# Antibody substitutions at an acidic site on a DUF4303 domain-containing protein

This site on a DUF4303 domain-containing protein from Verrucomicrobiota mixes exposed glutamates with aromatic, proline and leucine side chains. A binder must cover the nonpolar patches while compensating the neighboring carboxylates for the water it displaces. All structures and changes in binding described here come from computational prediction, not experiment.

Target sequence: MPSIQPDRLADQVYVALRAAFSDLINVNAHQRFYAFALFTDDSLQFLHPAANTEEALTSTLKRYREKVDPKYGCTSTRAGLRWSYGDWGFFVPDAGEKHFKEINGTLRTHFDRMGAEEDSEEEFESLWSAILNGFQRLEQEGFFGSGAERSKITLLLVGDLPPELVESWVSALNPPDVANRFINWNCNAPDDSE

Starting antibody Fv: VH: EVQLLQSGAELVRPGALVKLSCKASGFELTKFYVHWVKQRPEQGLEWFGWINPDNGVTIYDPKFQGKASITADTSSNTAYLQLSSLTSEDTAVYYCAGFSYFSGAIKYWGQGTSVTVSS VL: DVLMTQTPLSLPVSLGDQASISCRSSQSPPLFFEYSGPEWYLQKPGQSPKLLIYKSNKPASGVPDRFSGSGSGTDFTLKISRVEAEDLGVYYCFQANPGSYTFGGGTKLEIK

A model of the two together, with the target as the first chain:
């Protein structure tokens, strides 16, 4: 059976991201989005959208301060929760997962038919590159704005993934100053905007 | 077979500059993130930084910012570590090590290059 | 900076003993960057480090099943169920966080 075609996957990712994030922005025009992401893991069996706004972050912070011991992890500060994509206001079904059904069907069918010993490093590298290229295409079209408005938004490809991949991808998707804010994240930094 | 072959030992003076090489054999360098790791005599391992040779992205440990410059030349399949303003504290073995997308971890290590800084 | 503290610094054993090496991180992992770490390496005298365990508990290719990793959060353990002569050397844990890639100080496994 033929392997996944990287150029077609890149096109599918671009179309799905554009549709999902357009839906989010149109429905939530009164909110300040600061992040848009694809969530996956090192098995590459799915791609899920995620996004967050400053307003949703504020709500999450309030909930954690009421229900979780503030001494545990990085859950009592705005900086600590900012990139916790599993806690974002728009995660998976709430971020347009429906636009990824075809992609996820293709990925699952492909990997269900192949055992781990049939996988190759070259194929995985090609598929990761295709996903990144699809996301980069949306960014390069100016979908997320320009200048000061663009610098408020961080684009991410994240999940249970090696930090080398995540850091390389955020560097490829964003201006250097935006990427560095994510990479140099520290939940113990002074929180000056609660 | 994946191999990382490092350049030979260096004996240098304080204040000098040295450039160490790490040549990939049996694979394309662009398929790896190349990490650099320092080990002082009878000491532990200390991470320096990495480069993604495919797009040139580099990440450094802040302690080595300005001391180290990590580069790659994909046409020669070689990564480089340049160390500047050398002092006795830079006397160490320097390893290059490869992380691949598939392995998910740093798996492939060069043999190390000994740098001795001697007045 | 993240500090990775290994204990003990030296672990004398007899061949056939079980060995247990601890590694503790000075900071909780980021919620979004925890890649199920740490990794564990063995460095024999005069050799480069060799990967044993990654993602906390996954053995690297060719690693004997007497090696196992466990733990979560800030506390991690490497166990060797029956120490063999080829297992002697210095063990390092390694944790990656955003902008901070840190080895533990090492644990020397040696004969009593």
């Amino acid at each position: 059976m033929p392997s996944i075609q990287p150029d077609r996957l890149a096109d599918q990712v671009y179309v799905a991201l554009r549709a999902a994030f357009s839906d989010l922005i149109n429905v939530n025009a009164h909110q300040r989005f600061y992040a848009f992401a694809l969530f996956t893991d090192d098995s590459l069996q799915f791609l899920h959208p995620a996004a967050n706004t400053e307003e949703a972050l504020t709500s999450t912070l309030k909930r954690y301060r009421e229900k979780v011991d503030p001494k545990y992890g990085c859950t009592s500060t705005r900086a600590g929760l900012r990139w916790s994509y599993g806690d974002w206001g728009f995660f998976v079904p709430d971020a347009g997962e429906k636009h990824f059904k075809e992609i996820n069907g293709t990925l699952r069918t492909h990997f269900d038919r192949m055992g781990a010993e049939e996988d190759s490093e070259e194929e995985f590298e090609s598929l990761w590159s295709a996903i990144l290229n699809g996301f980069q295409r949306l960014e390069q079209e100016g979908f997320f704005g320009s200048g000061a408005e663009r610098s408020k938004i961080t684009l991410l490809l994240v999940g249970d993934l090696p930090p080398e991949l995540v850091e390389s991808w955020v560097s490829a998707l964003n201006p250097p100053d935006v990427a560095n804010r994510f990479i140099n994240w520290n939940c113990n930094a002074p929180d000056d905007s609660e | 077979e994946v191999q990382l072959l490092q350049s030979g030992a260096e004996l240098v003076r304080p204040g000098a500059l040295v450039k160490l090489s790490c040549k990939a054999s049996g694979f394309e360098l662009t398929k790896f993130y190349v990490h650099w790791v320092k080990q002082r005599p009878e000491q532990g391992l200390e991470w320096f930084g990495w480069i993604n040779p495919d797009n040139g992205v580099t990440i450094y440990d802040p302690k080595f910012q300005g001391k180290a410059s990590i580069t790659a030349d994909t046409s020669s399949n070689t990564a480089y570590l340049q160390l500047s303003s050398l002092t006795s504290e830079d006397t160490a073995v320097y390893y290059c090590a490869g992380f691949s997308y598939f392995s998910g971890a740093i798996k492939y290590w060069g043999q190390g290059t000994s740098v001795t800084v001697s007045s | 900076d993240v500090l990775m503290t290994q204990t003990p610094l030296s672990l004398p054993v007899s061949l056939g003993d079980q060995a247990s090496i601890s590694c503790r991180s000075s900071q909780s992992p980021p919620l979004f960057f925890e890649y199920s770490g740490p990794e564990w390496y063995l460095q024999k005298p005069g050799q480069s480090p060799k990967l044993l365990i990654y993602k906390s508990n996954k053995p690297a290719s060719g690693v004997p099943d007497r090696f196992s990793g466990s733990g979560s959060g800030t506390d991690f353990t490497l166990k060797i169920s029956r120490v063999e002569a080829e297992d002697l050397g210095v063990y390092y844990c390694f944790q990656a966080n955003p902008g901070s890639y840190t080895f533990g100080g090492g644990t020397k496994l040696e004969i009593k």

Numbering is sequential along each chain. Antibody residues are marked VH or VL, and unmarked residues belong to the target. Each design is built on, and compared with, the best so far, called the working design.

## The light-chain loops

VL Ala96Asn with VL Tyr101Leu, both in CDR-L3, is strongly disfavored by the calculation. VL Ala96 rests against Pro163, while VL Tyr101 lies along Pro163, Glu164 and Glu167 and hydrogen-bonds to the last. Both replacements only graze the target. Losing the tyrosine's ring and hydroxyl is a plausible cause, although the two effects cannot be separated.

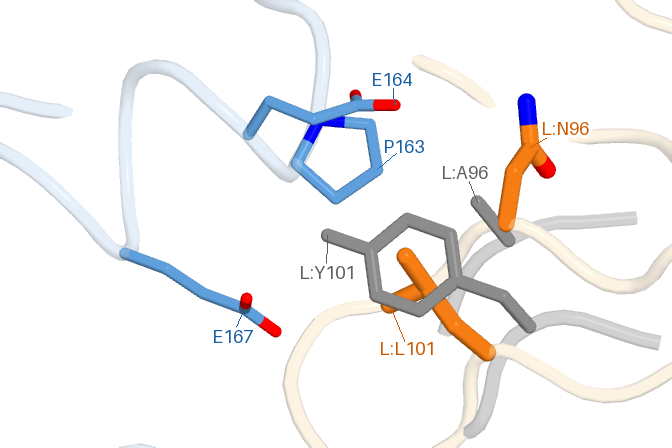
VL Ala96Asn and VL Tyr101Leu beside Pro163, Glu164 and Glu167, with old side chains gray, new ones orange and target residues blue. Dashes in these pictures mark polar contacts in a single prediction; the text follows the consensus of the predictions, so the two can differ.

With VL Phe32Gly in CDR-L1, predicted binding is essentially unchanged. The phenylalanine covers Trp83, Tyr85, Phe182 and Trp185, whereas glycine offers just a backbone hydrogen bond to Tyr85. Neighboring VL Phe33 picks up contacts with Trp83, Tyr85 and Val158, which may compensate.

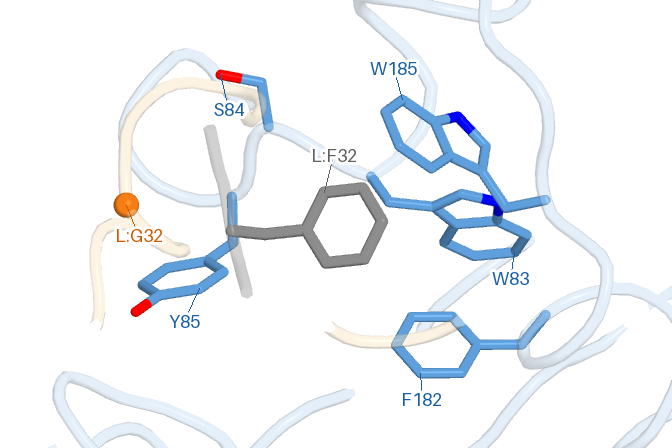
VL Phe32Gly near Trp83, Tyr85, Phe182 and Trp185.

VL Phe33Ile also makes little difference to predicted binding. The ring's contacts with Pro163, Val166 and Phe182 disappear, and isoleucine finds no lasting replacement. Either CDR-L1 phenylalanine thus seems dispensable on its own.

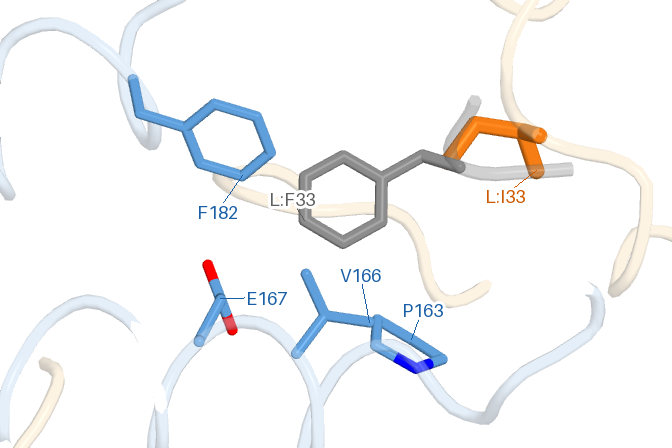
VL Phe33Ile near Pro163, Val166 and Phe182.

A design combining VH Phe99Tyr in CDR-H3 with VL Phe32Lys is predicted to bind more weakly. Both rings at VH 99 sit against Pro162 and Glu164. The lysine keeps contact with Trp83 and Phe182 and hydrogen-bonds to the backbone of Phe182, Ile183 and Trp185. Partly burying a charge or a hydroxyl could be costly, but the contacts do not settle the cause.

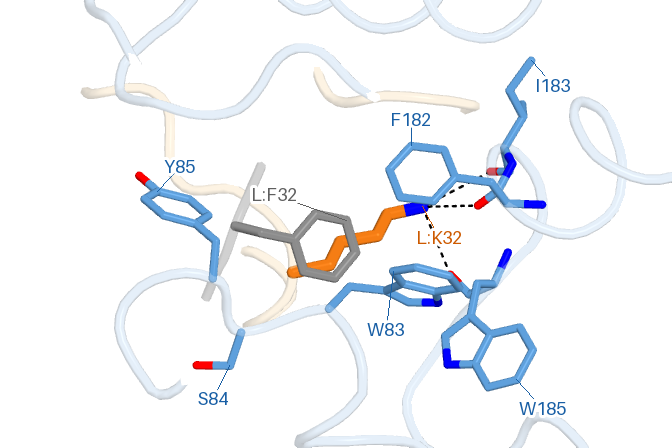
VL Phe32Lys among Trp83, Phe182, Ile183 and Trp185.

## The heavy chain and the glutamates

VH Ser100Val in CDR-H3 is inferior by the score. Serine hydrogen-bonds to Glu121, while valine has no hydroxyl and makes no persistent contact. A small hydrogen-bond donor appears to suit this position.

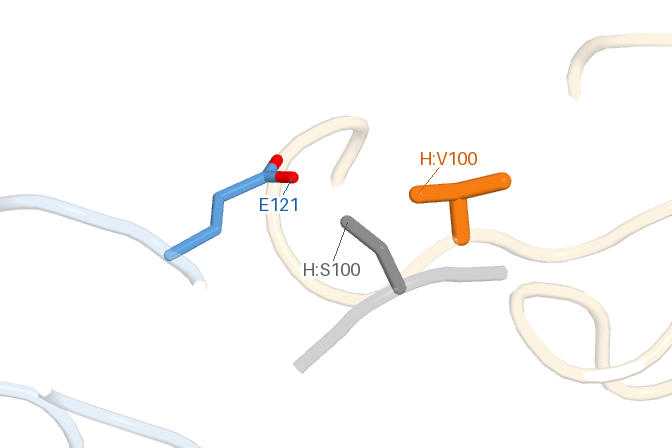
VH Ser100Val beside Glu121.

VH Asp54Glu in CDR-H2 leaves predicted binding about where it was. Neither acid engages the target consistently, so the extra methylene has little to act on.

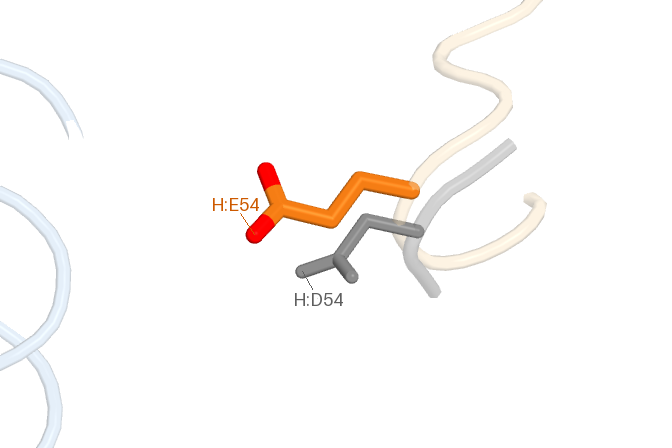
VH Asp54Glu, with no target residue close enough to be drawn.

With VH His35Ser in CDR-H1, the antibody is far less likely to bind, by the model. Histidine both touches and hydrogen-bonds to Glu164, and the serine variant cannot be placed reliably on the target. Serine is probably too short to reach the carboxylate, suggesting that this pairing anchors the complex.

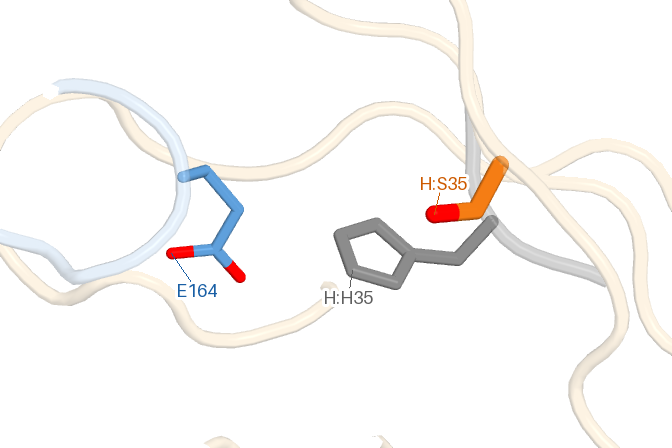
VH His35Ser beside Glu164.

VH Phe102Tyr in CDR-H3 is favored by the calculation. Phenylalanine lies against Asp119, Ser120, Glu121 and Phe124; tyrosine instead meets Glu117 and Ser120 and hydrogen-bonds through its backbone to Glu121. VH Tyr101 also gains a backbone bond to Glu121, and VH Lys107 forms a salt bridge with Glu117, although VH Lys31 loses its bridge to Glu122. The benefit may come from reseating the loop more than from the hydroxyl itself. This becomes the working design.

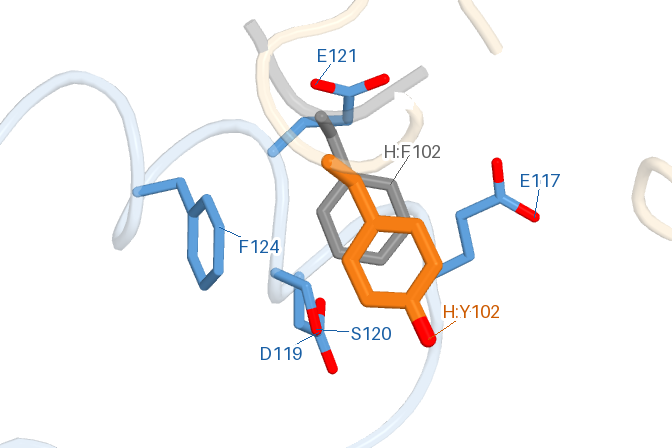
VH Phe102Tyr near Glu117, Asp119, Ser120, Glu121 and Phe124.

Adding VH Lys31Arg in CDR-H1 and VH Ser100Arg sharply reduces predicted binding. VH Arg31 preserves the lysine's current salt bridge to Glu125, and VH Arg100 replaces the serine's hydrogen bond with bridges to Glu121 and Glu125. However, hydrogen bonds from VH Tyr33 to Ser168 and from the VH Tyr101 backbone to Glu121 are lost. The added bulk may disturb the fit more than charge pairing can repay.

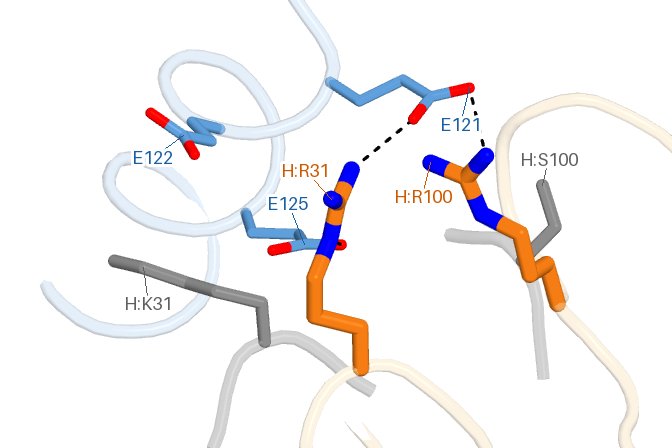
VH Lys31Arg and VH Ser100Arg facing Glu121, Glu122 and Glu125.

## The Trp128 patch and its surroundings

VH Tyr101Ile in CDR-H3 together with VL Phe32Tyr improves predicted binding. The tyrosine at VH 101 touches Glu125 and Trp128; isoleucine also reaches Asp42, Phe124 and Leu165, and the backbone hydrogen bond moves from Glu121 to Glu125. VL Tyr32 retains Trp83 and Phe182 but gives up Tyr85 and Trp185. A compact, branched side chain plausibly fits the nonpolar patch around Trp128 better, though credit belongs to the pair. Both substitutions are carried forward.

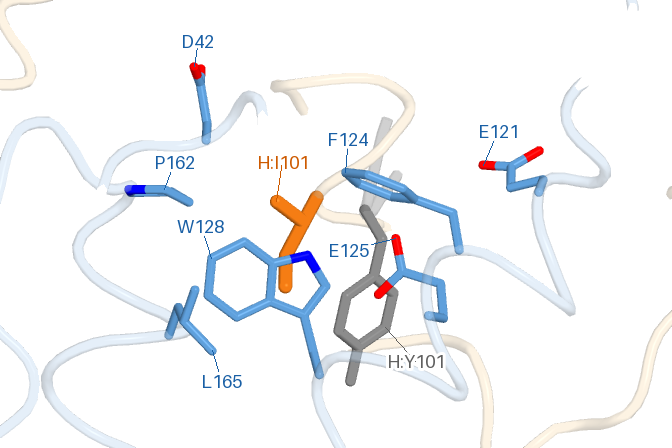
VH Tyr101Ile among Asp42, Phe124, Glu125, Trp128 and Leu165.

The design with VH Ile101Arg and VL Tyr101Arg is disfavored by the calculation. The arginines form salt bridges with Glu125 and Glu167, respectively, but the isoleucine's nonpolar contacts and the tyrosine's coverage of Pro163 and Glu164 are gone, and the antibody shifts on the target. Ion pairs seem a poor exchange for that close fit.

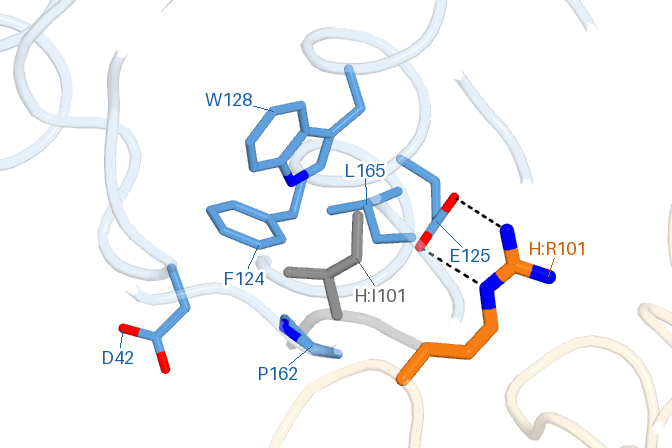
VH Ile101Arg near Phe124, Glu125, Trp128 and Leu165.

VH Asn55Arg in CDR-H2 with VL Ala96Arg is predicted to bind more tightly. In place of the asparagine's hydrogen bond to Ser168, VH Arg55 lies against Leu132 and hydrogen-bonds to Ser129, Asn133 and Gln136. VL Arg96 keeps the alanine's contact with Pro163 and adds a salt bridge to Glu164. These long side chains appear to reach new partners while leaving the core intact, and either or both may be responsible. The pair joins the working design.

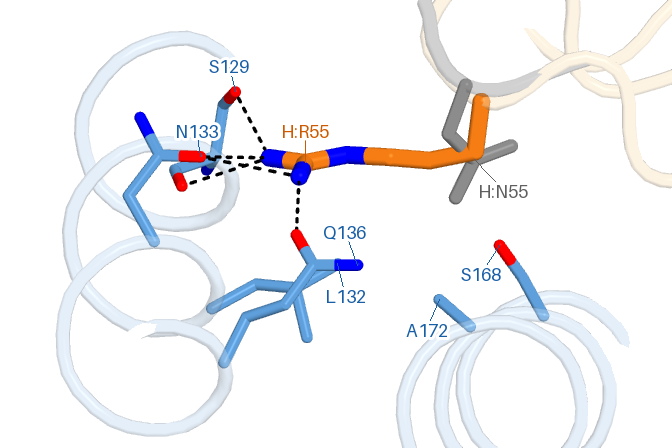
VH Asn55Arg beside Ser129, Leu132, Asn133 and Gln136.

VH Ile101Trp combined with VL Pro98Tyr in CDR-L3 is markedly inferior by the score. Tryptophan still meets Asp42, Phe124, Trp128 and Leu165 but loses Glu125, including the backbone hydrogen bond. VL Tyr98 adds Val166 to the proline's contacts with Pro163 and Glu167. Crowding by the indole or loss of the proline's rigidity could each contribute.

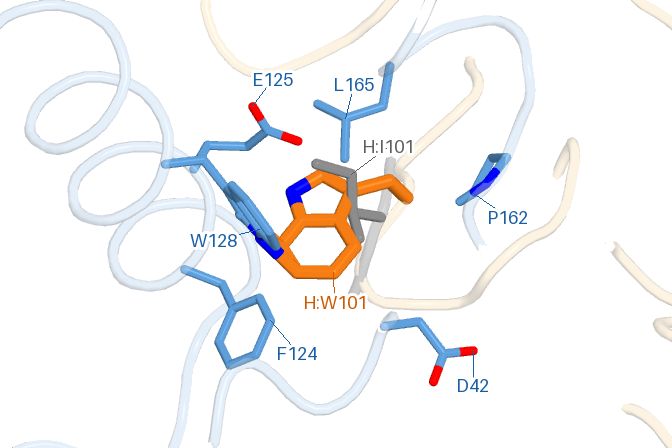
VH Ile101Trp among Asp42, Phe124, Glu125, Trp128 and Leu165.

## CDR-H3 and the CDR-L1 edge

For VH Tyr102Phe with VL Leu31Pro, predicted binding is about the same, and the working design is kept. Either ring at VH 102 now rests on Glu121 and Phe124 with a backbone hydrogen bond to Glu125. VL Leu31 has no stable partner, and proline only brushes Cys74 and Cys187. Tyrosine's earlier advantage may therefore depend on its surroundings, unless the proline masks a loss.

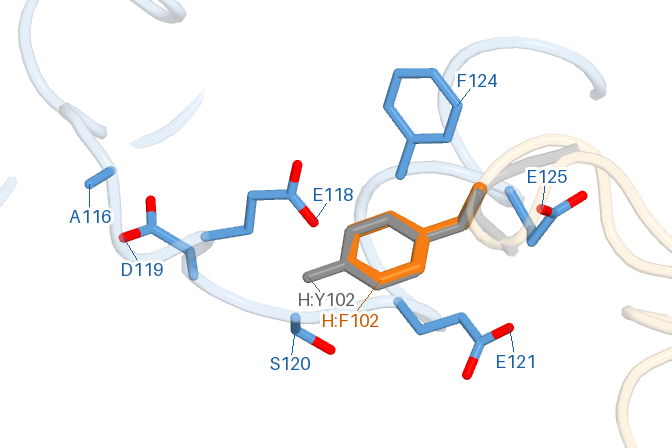
VH Tyr102Phe beside Glu121, Phe124 and Glu125.

VH Ile101Phe alone is less likely to bind, by the model. The ring keeps most of the isoleucine's partners and adds Pro162 but, like tryptophan, forfeits the backbone hydrogen bond to Glu125. Adjacent VH Ser100 also loses its packing against Glu121 and Glu125. This suggests that an aromatic ring here keeps the loop from settling against the target helix.

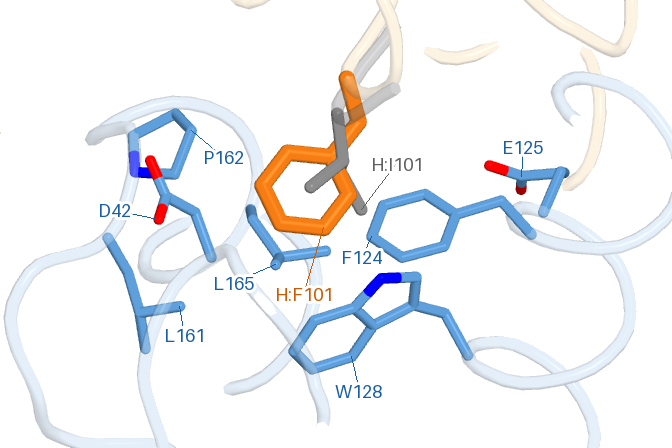
VH Ile101Phe among Phe124, Glu125, Trp128, Pro162 and Leu165.

VH Ser100His with VL Tyr32Glu is predicted to bind much more weakly. Histidine hydrogen-bonds to the Glu121 backbone and loses the serine's contact with Glu125. VL Tyr32, by now against Trp83, Ser84 and Tyr85, gives way to a glutamate that touches only Tyr85, and the binding orientation shifts. Bulk at VH 100 and an added negative charge near an acidic target are both plausible liabilities.

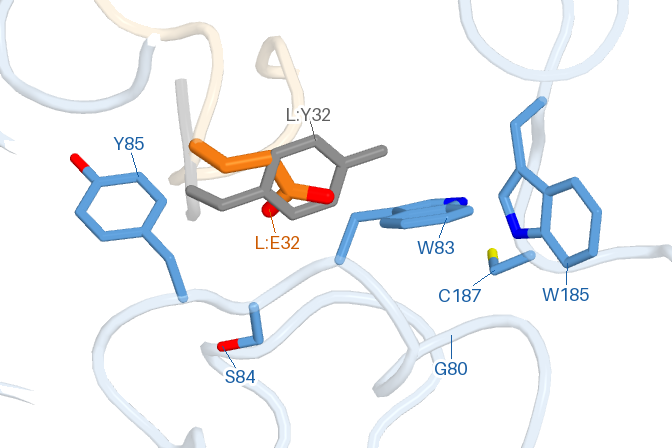
VL Tyr32Glu near Trp83, Ser84 and Tyr85.

## What the site favors

The best design carries VH Asn55Arg, VH Tyr101Ile, VH Phe102Tyr, VL Phe32Tyr and VL Ala96Arg. Its interface is modelled with confidence, and the calculation strongly favors it over the starting antibody.

Final sequence: VH: EVQLLQSGAELVRPGALVKLSCKASGFELTKFYVHWVKQRPEQGLEWFGWINPDRGVTIYDPKFQGKASITADTSSNTAYLQLSSLTSEDTAVYYCAGFSIYSGAIKYWGQGTSVTVSS VL: DVLMTQTPLSLPVSLGDQASISCRSSQSPPLYFEYSGPEWYLQKPGQSPKLLIYKSNKPASGVPDRFSGSGSGTDFTLKISRVEAEDLGVYYCFQRNPGSYTFGGGTKLEIK

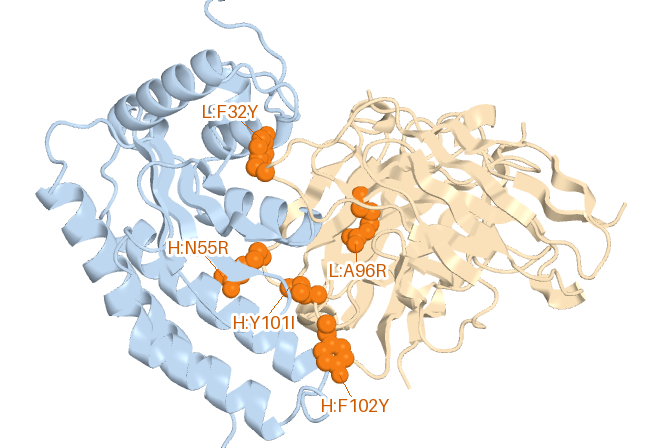
The final complex, with the target pale blue, the antibody pale orange and side chains that differ from the start as orange spheres.

The predictions favor an interface built on two target helices. On one, Glu164 is held by histidine at VH 35, with tyrosine at VL 101 covering Pro163 and bonding to Glu167. On the other, Glu121 pairs with a small donor, serine, at VH 100, and the Phe124 and Trp128 patch prefers isoleucine at VH 101, whose backbone bonds to Glu125. Single substitutions support the choices at VH 35, VH 100 and VH 101, whereas the evidence for VL 101 comes from pairs.

An aromatic ring suits VH 102, and arginines at VH 55 and VL 96 are favored together, reaching the Ser129 to Gln136 stretch and Glu164. CDR-L1 tolerates losing either ring, although both designs with a charge at VL 32 are disfavored, each alongside a second substitution. The predictions argue against shortening VH His35, enlarging VH Ser100, placing a ring at VH 101, or trading close packing for salt bridges simply because the target is acidic.